User: How does this minibinder sit on its target, an Emp24/gp25L/p24 family protein from Chloroflexota?

Target: MFFLSGCFLISGAVESTDSTPDGGNVYVGFVSAEGNDTRTVTTNFPNQTLEVTVFAQNQNGQMRVEILDTQNSVSLVVDGQAEEQARVGTVQTNAAGEFRYRVRTTGAQRGAFQILYQPTNG

Starting binder: DDSKRNMINMFVSFMKHKLKQYFGYELTEEEEELLVEILEGMDIEEIVELVRNFQRFIRRYKEENQ

Advisor: Every structure and change in binding discussed here is computed, not measured. Two binder helices lie against the target's strands. Helix 1 covers target Y27, F55 and L116, with polar contacts around them. Helix 3 follows the target from D18 to N25 and reaches the backbone around P119. Each round is compared with the incumbent, the best design so far.

User: In binder helix 1, S13 touches target F55 and hydrogen-bonds to E84, while Q21 hydrogen-bonds to target E51. Assume S13→A and Q21→K are introduced. Is binding predicted to drop?

Advisor: Yes, it is predicted to drop steeply. A13 still touches target F55 but loses the E84 bond, and K21 forms a salt bridge with E51. Binder D2 also pairs with target R110, while binder M10 leaves target A56. The lost hydrogen bond may matter, but neither mutation is isolated.

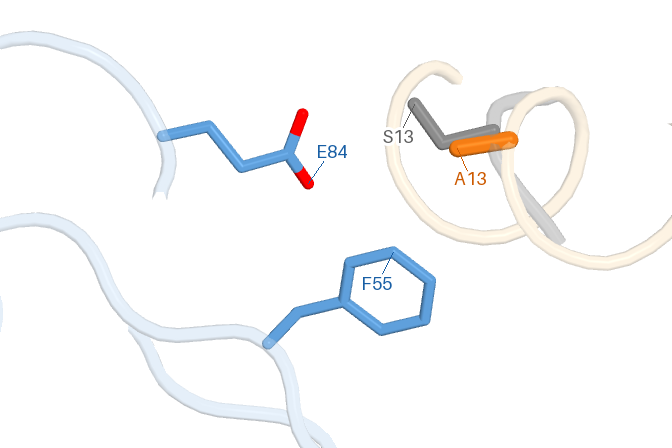
Binder S13→A beside target F55 and E84, with the old side chain gray, the new one orange and target residues blue. These views use one predicted model apiece and draw its polar contacts as dashes; the text follows the consensus of the predictions, so the two can differ.

User: Binder F11, in helix 1, only grazes target Q114. Up, down or flat: how does F11→W affect binding?

Advisor: Far down, by prediction. No reliable bound pose emerges. The slight original contact doesn't explain this, though tryptophan may fit poorly among the binder's own helices.

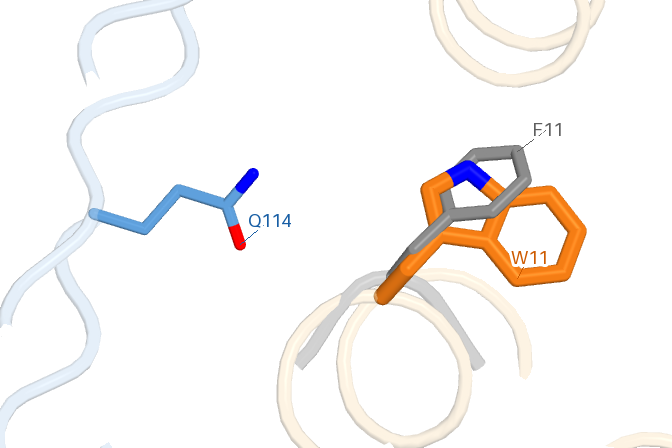
Binder F11→W beside target Q114.

User: Binder I58, in helix 3, just brushes target Q118. Does I58→M together with F11→R retain, exceed or fall short of the incumbent's binding?

Advisor: It falls far short in the prediction, with no convincing complex. Both residues may support the binder's fold, but their effects can't be separated here.

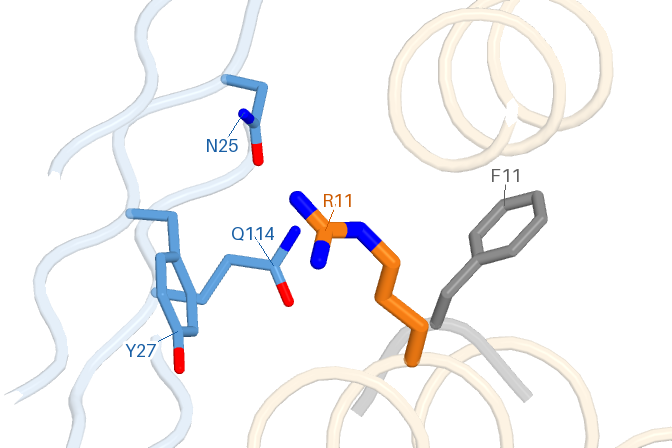
Binder F11→R near target N25, Y27 and Q114.

User: Binder M10, in helix 1, nestles among target Y27, F55, A56 and A112 to Q114. Binder R59, in helix 3, bonds to the target's P21 backbone, pairs with D22 and touches P119. With M10→Q and R59→V, would the binder hold on more firmly?

Advisor: No, it is expected to hold far less firmly, and its placement is uncertain. Glutamine brings a polar amide to a largely hydrophobic patch, and valine cannot make arginine's polar contacts. Either could be responsible.

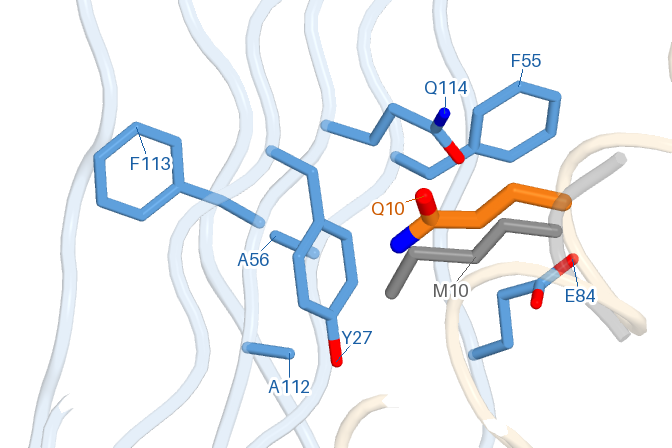
Binder M10→Q, overlaid on the incumbent's pose, near target Y27, F55 and A112.

User: Binder M7, in helix 1, rests on target Y27. I'm thinking about M7→F with R59→Y. Worth it?

Advisor: Probably not; binding is predicted to fall sharply, leaving no dependable pose. Phenylalanine might crowd target Y27, or tyrosine might suit the target's P21–D22 loop poorly, having no positive charge.

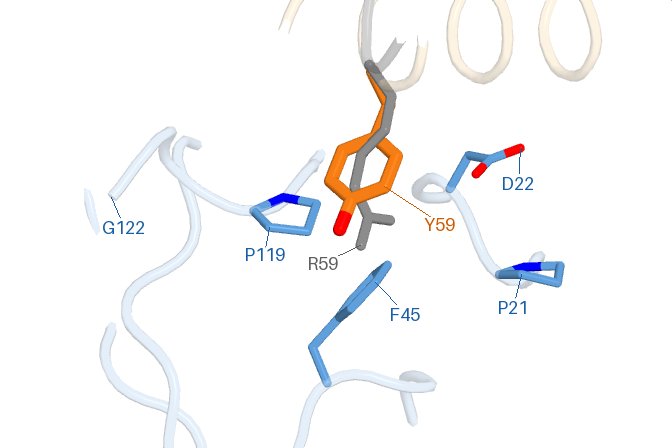
Binder R59→Y near target P21, D22 and P119.

User: Back to binder M10, against target Y27 and F55. Will the target be bound less tightly after M10→Q alone?

Advisor: Yes, far less tightly in the prediction, again without a trustworthy pose. This mutation therefore suffices for a large loss without R59→V. Glutamine is about methionine's size, so polarity is the likely problem.

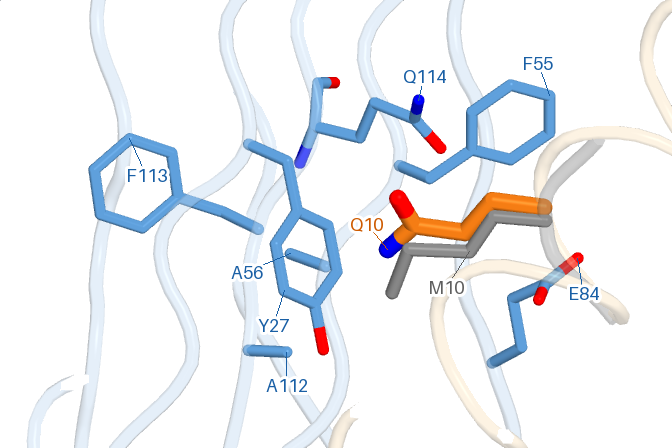
Binder M10→Q, overlaid on the incumbent's pose, among target Y27, F55, F113 and Q114.

User: Binder F14, in helix 1, lies against target T53, F55 and L116. Suppose it becomes leucine, F14→L. Is binding predicted to drop?

Advisor: Yes, a large drop is predicted, and the binder finds no clear placement. Leucine is hydrophobic too, which suggests this patch needs the reach and flat face of an aromatic ring.

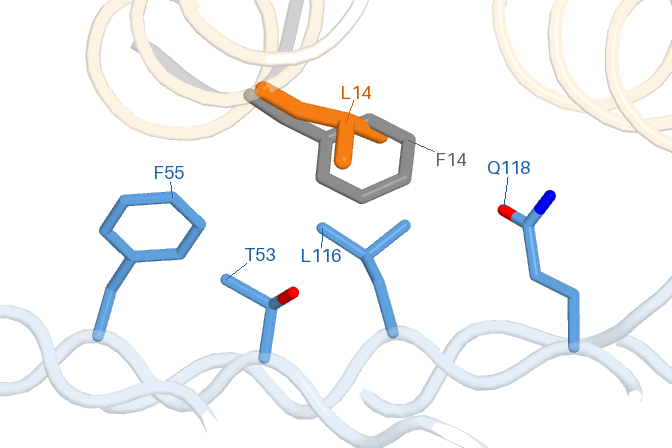
Binder F14→L, overlaid on the incumbent's pose, near target T53, F55 and L116.

User: Binder V51, in helix 3, touches target N25. Does V51→Y send binding up, down or leave it flat?

Advisor: Down, by a wide predicted margin. The binder adopts a different pose, with Y51 against target L116 instead. The ring is probably too bulky for the space beside N25.

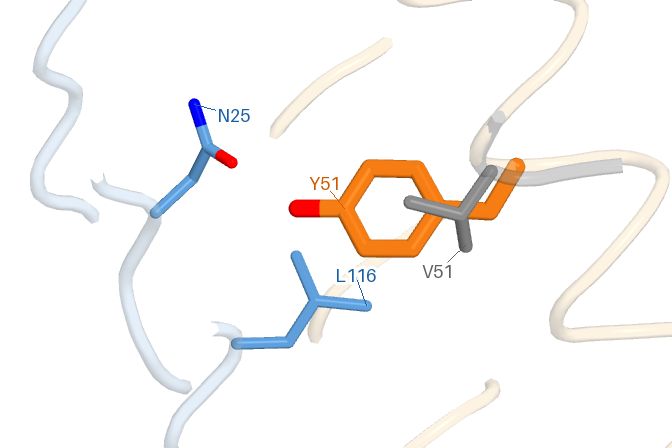
Binder V51→Y near target N25 and L116, with the old binder overlaid on the new pose.

User: Binder S3, early in helix 1, touches target V14 and makes both backbone and side-chain hydrogen bonds to Y27. Does S3→T match, exceed or fall short of the incumbent?

Advisor: It falls short in predicted binding. T3 touches target V14 and Y27 and keeps the backbone bond, but loses the other. The added methyl may misalign the hydroxyl, and a new salt bridge from binder D2 to target R110 apparently doesn't compensate.

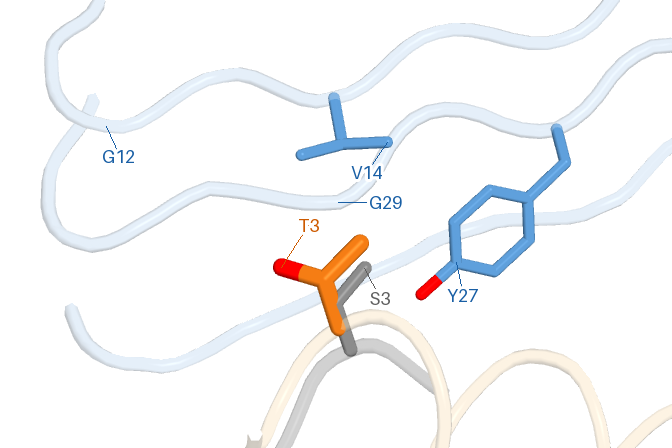
Binder S3→T beside target V14 and Y27.

User: Return to binder F14, on target T53, F55 and L116. Would F14→Y give a firmer hold?

Advisor: Yes, a firmer hold is predicted, and this variant replaces the starting design as incumbent. Y14 touches the same residues, consistent with a preference for a ring. Elsewhere, binder D2 pairs with target R110, binder Q55 gains packing and a backbone hydrogen bond with target Q118, and binder R59 loses its salt bridge to target D22. The new hydroxyl has no evident bonding partner, so the gain may reflect subtly different seating.

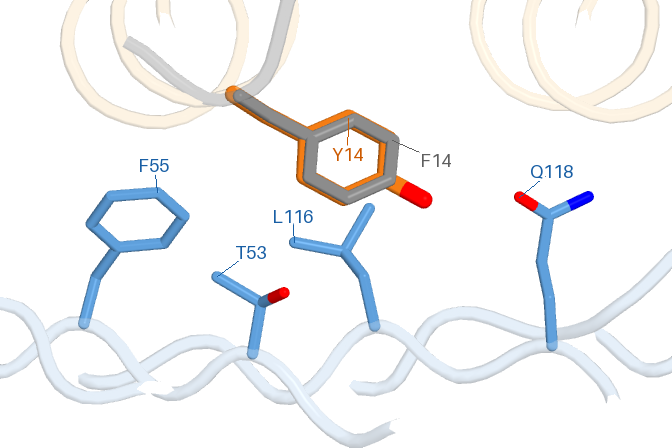
Binder F14→Y near target T53, F55, L116 and Q118.

User: Binder N6, in helix 1, hydrogen-bonds to target Q57 and touches A112. Binder I44, in helix 3, skims target V14. Is N6→G with I44→E worth adding?

Advisor: Probably not; binding is expected to weaken. G6 loses both contacts and only brushes target Y27, while E44 still skims V14. Binder D2 loses its salt bridge and S3 its side-chain bond, although binder M7 gains a backbone bond to target Y27 and R59 regains its bridge to target D22. Glycine may loosen helix 1, but I44→E could contribute.

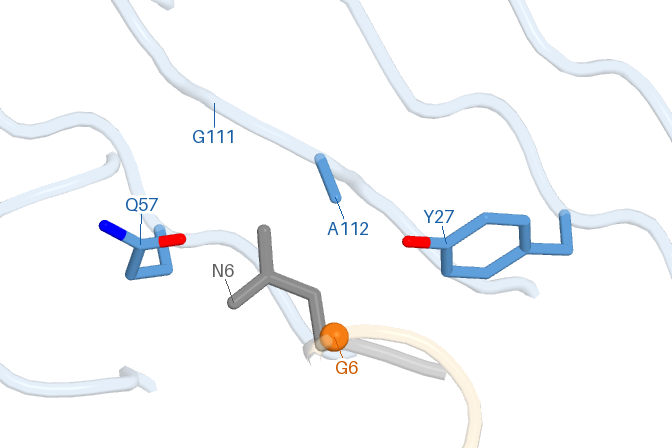
Binder N6→G near target Y27, Q57 and A112.

User: Binder K62, late in helix 3, hydrogen-bonds to the backbone of target P119 and T120. Will binding be looser after K62→I?

Advisor: Yes, much looser as modelled, with no credible pose. Isoleucine's side chain cannot donate hydrogen bonds, so this end of the helix plausibly loses a tether.

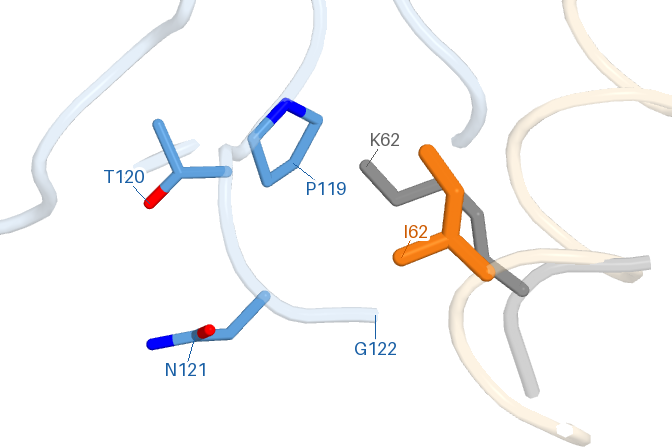
Binder K62→I, overlaid on the incumbent's pose, near target P119, T120 and N121.

User: Binder M10 still sits against target Y27 and F55, and binder V48, in helix 3, touches target D18. Assuming M10→Y and V48→D, is a drop predicted?

Advisor: Yes, a severe drop is predicted, and the bound arrangement is unresolved. Tyrosine could overfill methionine's site, and aspartate could repel target D18. This pair doesn't distinguish the two.

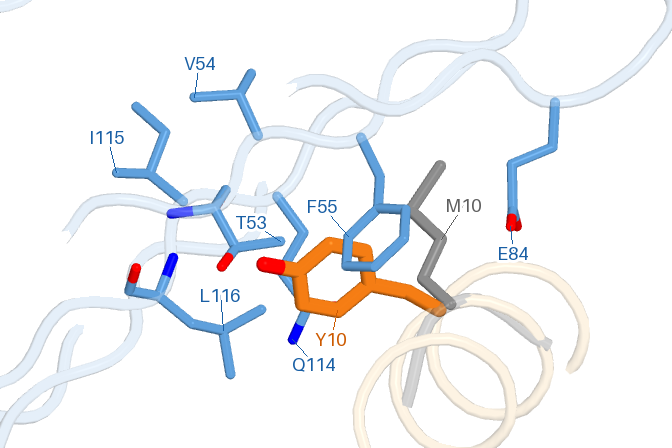
Binder M10→Y, overlaid on the incumbent's pose, near target F55, Q114 and L116.

User: Binder K18, in helix 1, forms a salt bridge with target E51. Up, down or flat for K18→Q?

Advisor: Steeply down in computed binding, with no reliable placement. Glutamine is polar but shorter and neutral, so lysine's charge and reach probably matter.

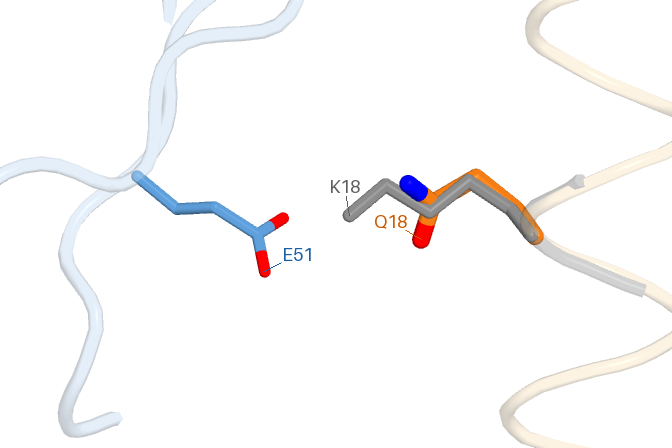
Binder K18→Q, overlaid on the incumbent's pose, beside target E51.

User: Binder R59 now bonds to the target's P21 backbone and touches P119. Does R59→M retain, exceed or fall short of the incumbent's binding?

Advisor: It is predicted to fall far short, yielding no convincing pose. The incumbent already lacks this residue's salt bridge to target D22, so losing the hydrogen bond to P21 is a likelier cause.

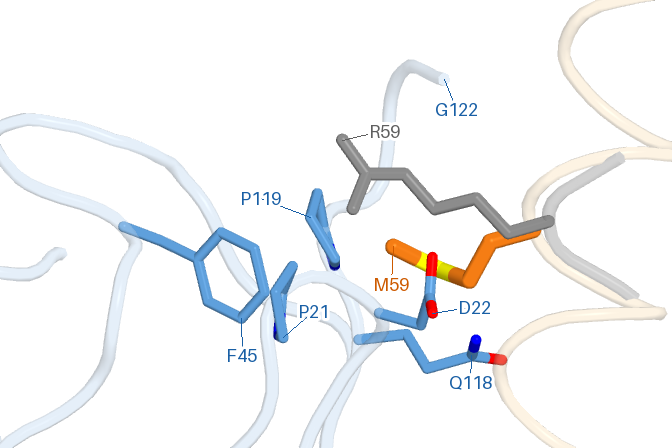
Binder R59→M, overlaid on the incumbent's pose, near target P21, D22 and P119.

User: Binder D2, in helix 1, pairs with target R110, and binder V51 touches target N25. With D2→E and V51→I, would the binder grip more firmly?

Advisor: Yes, more firmly by prediction, and both join Y14 in the new incumbent. E2 keeps the salt bridge and also lies against target R110, while I51 stays on N25. Each adds one carbon, perhaps improving reach or fit without the bulk of tyrosine at binder position 51. Neither can be credited alone.

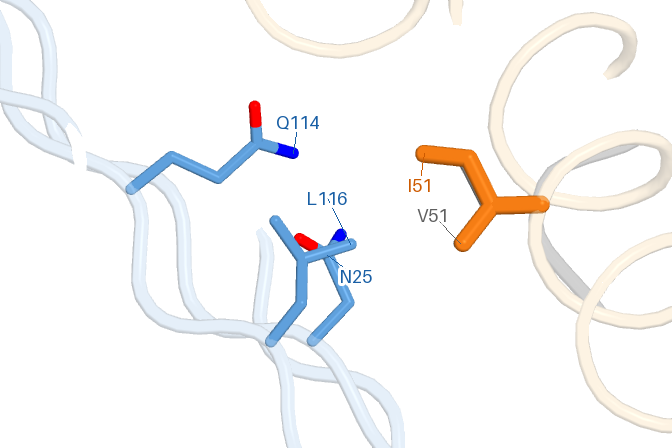
Binder V51→I near target N25, Q114 and L116.

User: In this incumbent, binder R59 touches target D22 as well as P119, and still bonds to the P21 backbone. Will R59→M leave the target less tightly bound here?

Advisor: Yes, far less tightly, according to the prediction, and no dependable pose appears. The same result in two backgrounds suggests that a long nonpolar chain cannot replace arginine's charged, hydrogen-bonding tip.

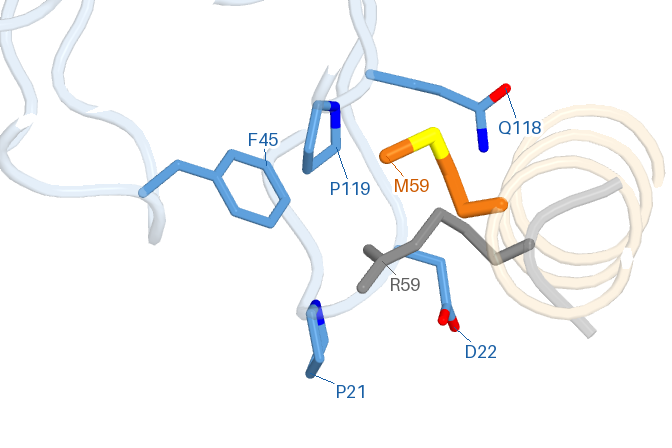
Binder R59→M, overlaid on the incumbent's pose, among target P21, D22, F45 and P119.

User: Which design is best overall, and what does this target want from a binder?

Advisor: The best carries D2→E, F14→Y and V51→I. It has a confidently modelled interface and is predicted to bind far better than the starting design.

Its sequence: DESKRNMINMFVSYMKHKLKQYFGYELTEEEEELLVEILEGMDIEEIVELIRNFQRFIRRYKEENQ

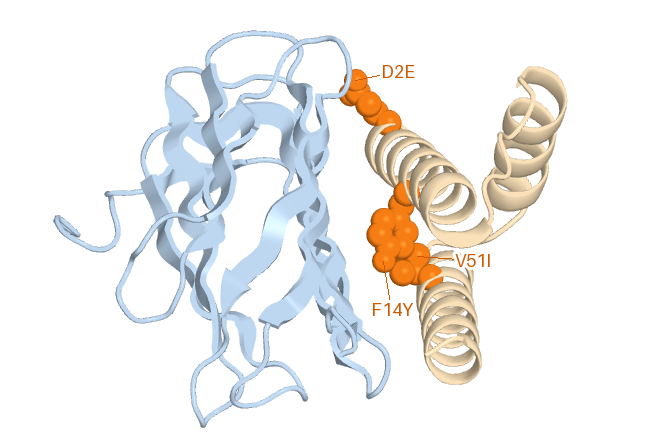
The final complex, with the target pale blue, the binder pale orange and side chains that differ from the start as orange spheres.

On binder helix 1, the predictions favor a flexible, nonpolar methionine at 10 against target Y27 and F55, and an aromatic ring at 14, preferably tyrosine, over target T53, F55 and L116. Around these, they favor serine at 3 for target Y27 and positively charged lysine at 18 for target E51. Binder E2, N6 and S13 supply polar partners for target R110, Q57 and E84, though their support comes only from paired mutations.

On helix 3, they favor long hydrogen-bond donors, R59 and K62, reaching the target backbone at P21 and P119, and a modest branched side chain at 51 beside target N25.

They disfavor an amide at binder position 10, losing the ring at 14, neutralizing 18, a bulky ring at 51, and nonpolar replacements at 59 or 62. They also favor keeping binder F11: a residue that hardly meets the target is not necessarily free to change.